A helical minibinder for an archaeal gamma carbonic anhydrase family protein

The binder covers a surface of loops, strands and a short stretch of helix on its target, a gamma carbonic anhydrase family protein from Archaea. Glycine-rich loops expose backbone groups among nonpolar side chains, the strands carry a hydrophobic patch and two basic residues, and the helix presents a tyrosine.

Target sequence: MSVIEFEGKKPKIHPSVFLAPGSWVIGDVTLDEDVNVWTNAVIRGDDDTVRVGARTTVLEGCLVEAPTGNPVEVGSDVIISHGATVHGAKVEDGSIIGIGAIVLDNARIGSMCIVGSGALVSPRTEIPPNQLVLGVPAKPVRECKEAEHEYMRKEHERTLSKAKAYKKIYADKQ

Starting binder, 76 residues: SDYRERIRYLRDAYANGEMDLFEVMIYHDRLIGNYGSDDEFFDALMEVLLEMAAESDDPEDREILALMAVSVARMR

The binder meets this surface with helices 2 and 4. All structures and binding effects described here are computed, and none is measured.

The first round makes L67V in helix 4, and the predicted outcome is a large loss of binding. Binder L67 rests against target L134, G135 and K139, whereas the valine variant cannot be placed reliably. Valine is shorter and less suited to a helix, so lost reach or a weakened helix may be responsible.

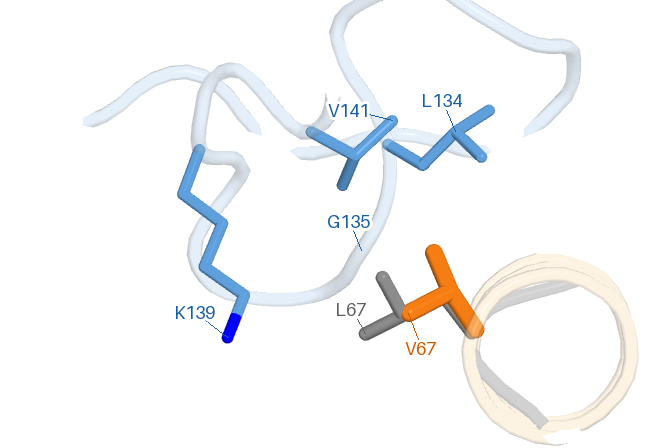
L67V, laid onto the earlier design's pose near target L134, G135 and K139, with the old side chain gray, the new one orange and target residues blue. These views use one predicted model apiece and draw its polar contacts as dashes; the text follows the consensus of the predictions, so the two can differ.

The D29M+R74Y variant is compared with the running best, still the starting design, and its predicted binding is far worse. Binder D29 in helix 2 hydrogen-bonds to target S117, and binder R74 in helix 4 to the backbone of target G100 and G118. Methionine and tyrosine are unlikely to reproduce these bonds, but no dependable complex emerges, and the two effects cannot be separated.

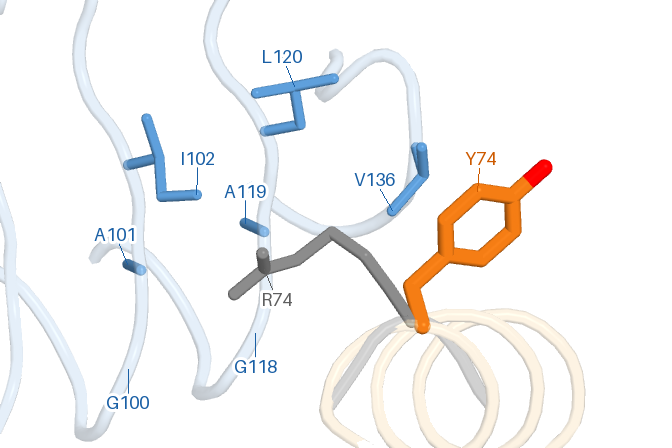
R74Y beside target G100, I102, G118 and V136.

The binder bearing M75N is predicted to engage the target far less tightly than the running best does. Binder M75, at the end of helix 4, lies against target I99 and G118. The variant's placement is uncertain, but a short, polar asparagine is plausibly a poor substitute for this flexible nonpolar contact.

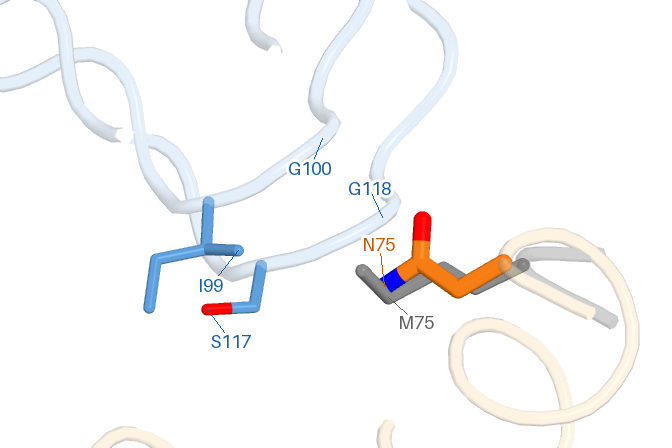
M75N near target I99, S117 and G118.

Variant V70Y+R74K is predicted to lower affinity greatly. In helix 4, the tyrosine keeps the valine's contact with target V136. The lysine also touches V136, but loses the arginine's backbone hydrogen bonds and its packing against target I102 and G118; binder S71 loses its bond to target G135 as well. A single amine probably cannot bridge the loops as a broad guanidinium group does, though the tyrosine may share the blame.

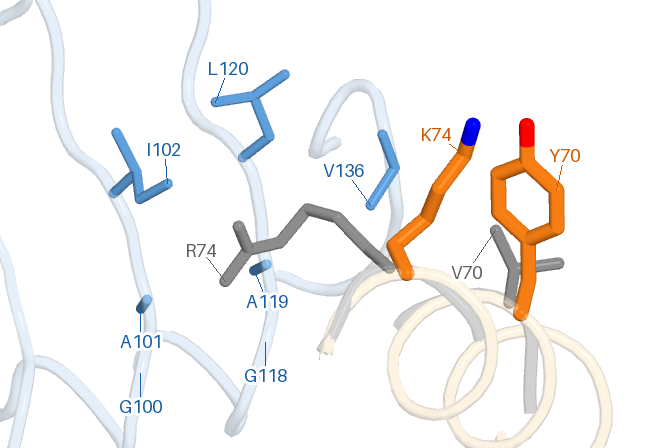
V70Y+R74K with target G100, I102, G118 and V136.

The computed outcome of D29H is a large loss of binding. The aspartate lies against target I99 while bonding to target S117, and with histidine the binder finds no convincing position. This single substitution suggests that the site prefers a compact hydrogen-bond acceptor to a bulkier side chain, which also fits the earlier variant containing D29M.

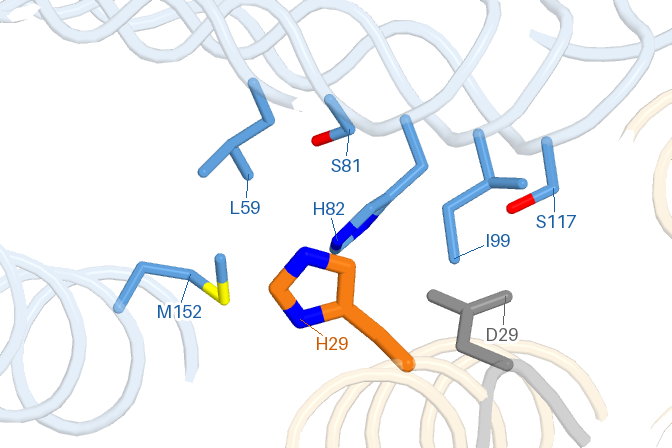
D29H among target H82, I99 and S117.

Set against the running best, D2G+S71G is predicted to bind better. Binder position 2, in helix 1, has no lasting target contact in either form. In helix 4, S71 touches target G118 and bonds to the backbone of target G135, while glycine only grazes target S117 and G118. Binder M75 shifts from target I99 to S117. Removing the serine side chain may let the helix settle against the loops, although neither substitution is tested alone. Both are carried forward.

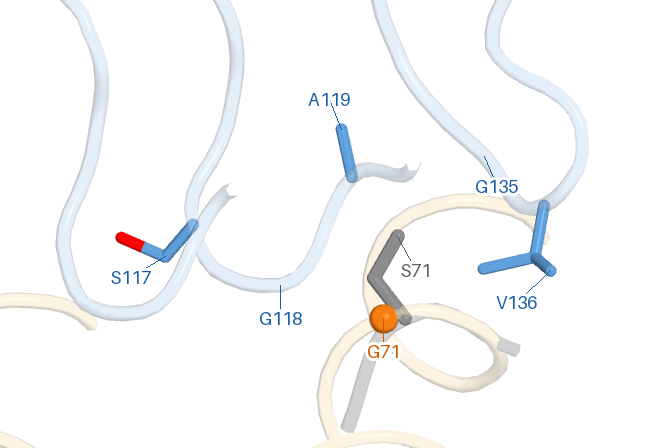
S71G facing target S117, G118 and G135.

With M25I+R74H, the binder is expected to hold the target less tightly than the running best does. Binder M25 in helix 2 reaches target L132, a contact that isoleucine loses. Histidine retains the bond to target G118 and contact with V136, but gives up the bond to target G100 and packing against I102, G118 and L120. Reduced reach at either position could explain the decline.

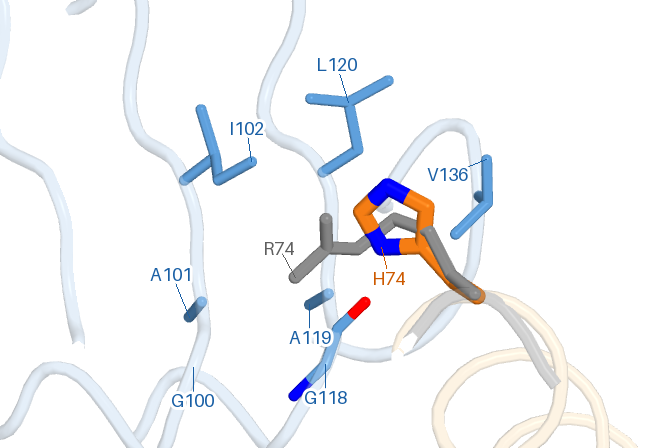
R74H beside target G100, G118, L120 and V136.

Variant E60N is computed to be strongly affinity-lowering. Binder E60 in helix 4 forms a salt bridge with target R142, whereas the shorter, neutral asparagine keeps no stable contact. The charge pair appears to be an important anchor on the target's strands.

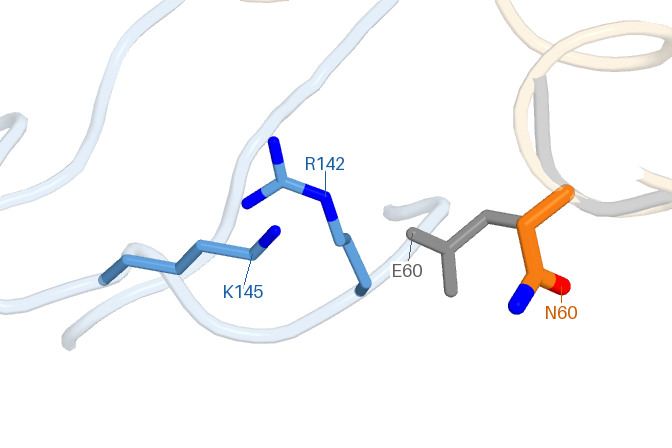
E60N near target R142 and K145.

The predicted outcome of I26W+R74H is a loss of binding. In helix 2, tryptophan keeps the isoleucine's contact with target Y151 and adds M152. Histidine touches target I102 and V136 and bonds to G118, but again lacks the bond to G100. Every variant replacing binder R74 fares worse, which points to the arginine, although each carries a second substitution.

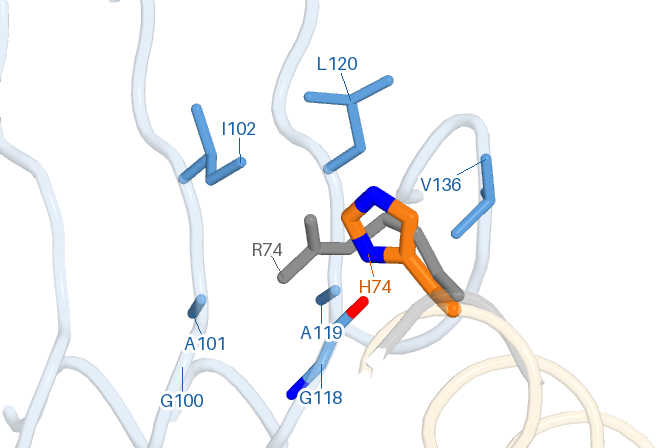
R74H with target G100, I102, G118 and V136.

The V70Q variant is weighed against the running best, and its modelled binding is better. Valine only packs against target V136; glutamine preserves that contact and adds a hydrogen bond to the same residue's backbone. The new bond probably accounts for the gain, which comes even as binder I32 loses touch with target I99. V70Q joins the running best.

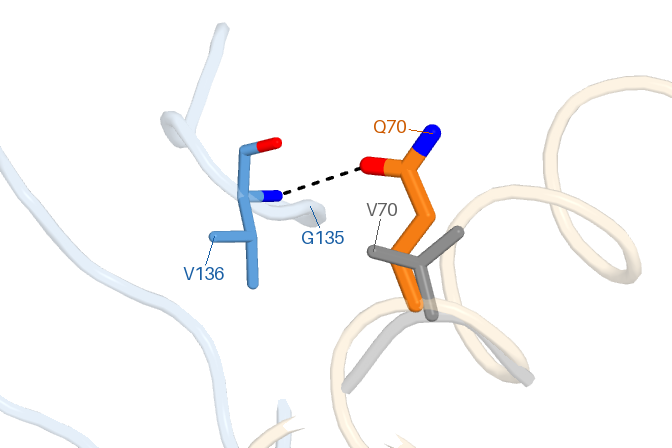
V70Q beside target G135 and V136.

The binder bearing A73L is predicted to engage the target about as tightly as the running best does. Neither side chain at this helix 4 position makes a sustained contact, so the added bulk seems to have nothing to meet. Alanine stays.

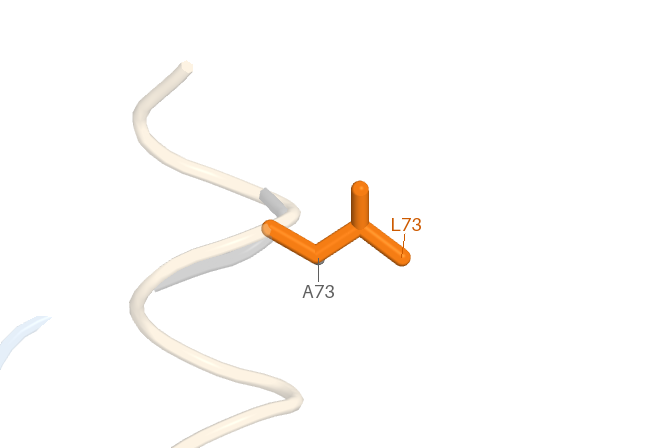
A73L, with no target residue near enough to draw.

Variant E63G is predicted to lower affinity. Glycine removes the salt bridge from binder E63 to target K139 and may also loosen helix 4. New contacts of binder F22 with target M152 and binder D29 with target I99 apparently do not compensate.

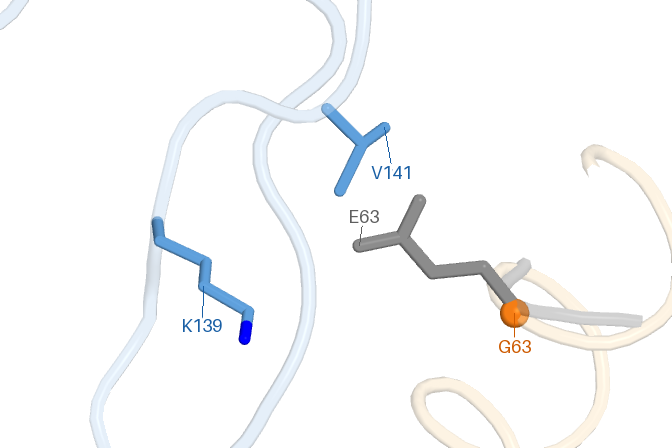
E63G near target K139 and V141.

The computed outcome of L10M is no real change in binding. This helix 1 position has no persistent target contact with either residue. Binder I32 regains target I99 without evident benefit, and leucine is retained.

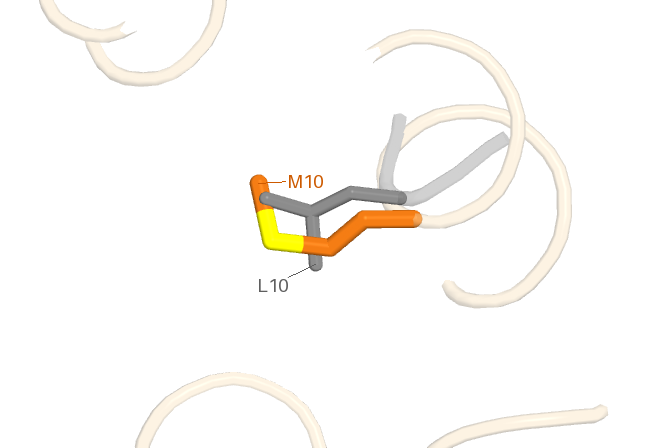
L10M, with no target residue within drawing range.

Compared with the running best, I26V has about equivalent predicted binding. Valine lies against target Y151 as isoleucine does, suggesting that the extra carbon adds little. The substitution is not kept.

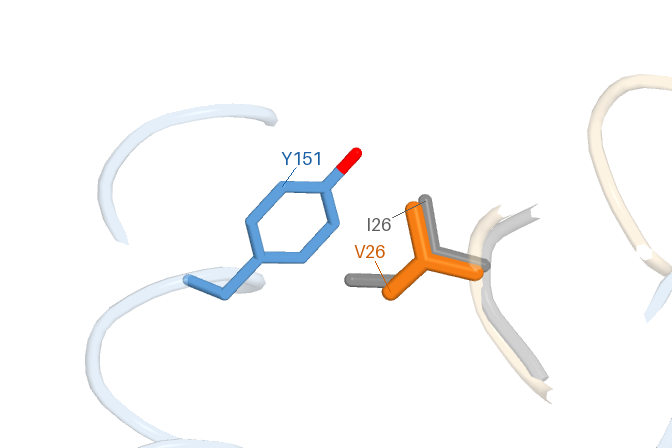
I26V beside target Y151.

The binder bearing G33L is predicted to engage the target more tightly than the running best does. Glycine at this helix 2 position offers no regular contact, while leucine reaches target H82 and I99. Packing also appears between binder F22 and target M152, binder D29 and target I99, and binder E60 and target R142. Leucine likely covers unused surface and may steady the helix. It is carried forward.

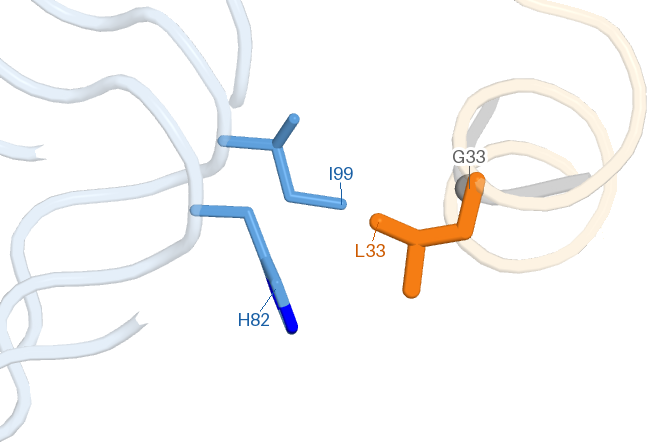
G33L with target H82 and I99.

Variant A53S is predicted to roughly preserve affinity. Neither alanine nor serine at this helix 3 position maintains contact with the target. Binder R74 loses a hydrogen bond that it makes to the backbone of target A119 in the running best, at no clear cost. The running best is unchanged.

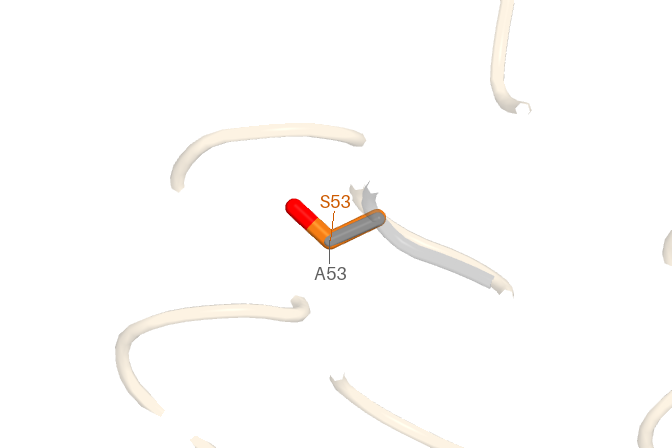
A53S, with no target residue close enough to show.

The predicted outcome of I26V, now made alongside binder L33, is again no real change in binding. Both side chains touch target Y151, so either seems adequate, and isoleucine stays.

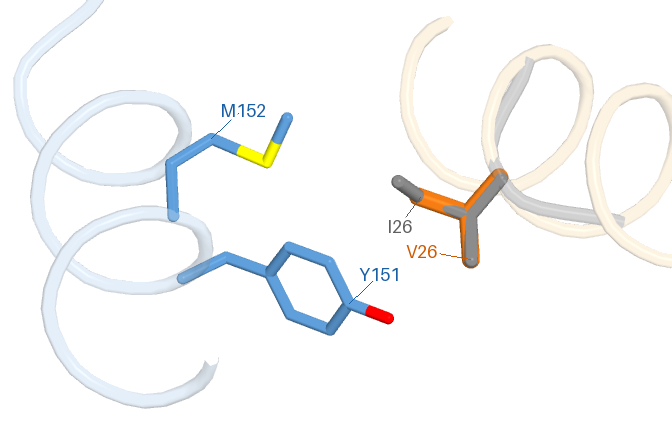
I26V near target Y151 and M152.

The overall best design is D2G+G33L+V70Q+S71G. It is predicted to bind far better than the starting design, and its interface is modelled with confidence.

Final binder: SGYRERIRYLRDAYANGEMDLFEVMIYHDRLILNYGSDDEFFDALMEVLLEMAAESDDPEDREILALMAQGVARMR

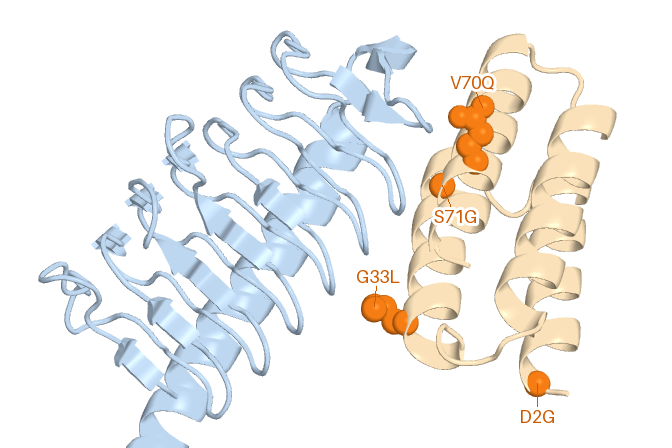
The final complex, with the target pale blue, the binder pale orange and side chains that differ from the start as orange spheres.

The predictions favor a binder that pairs with the charges on this target's strands, hydrogen-bonds to its loops and covers the nonpolar surface between them. On binder helix 4, this means glutamates at 60 and 63 for target R142 and K139, leucine at 67 and methionine at 75 for packing, and glutamine at 70 for the backbone of target V136. Arginine at 74 and glycine at 71 also appear preferred, although that evidence comes from paired substitutions. On binder helix 2, they favor aspartate at 29 for target S117 and leucine at 33 for target H82 and I99, while position 26 accepts isoleucine or valine. They argue against removing either salt bridge, shortening the side chains at 67 and 75, putting bulk at 29 and, less certainly, replacing the arginine at 74.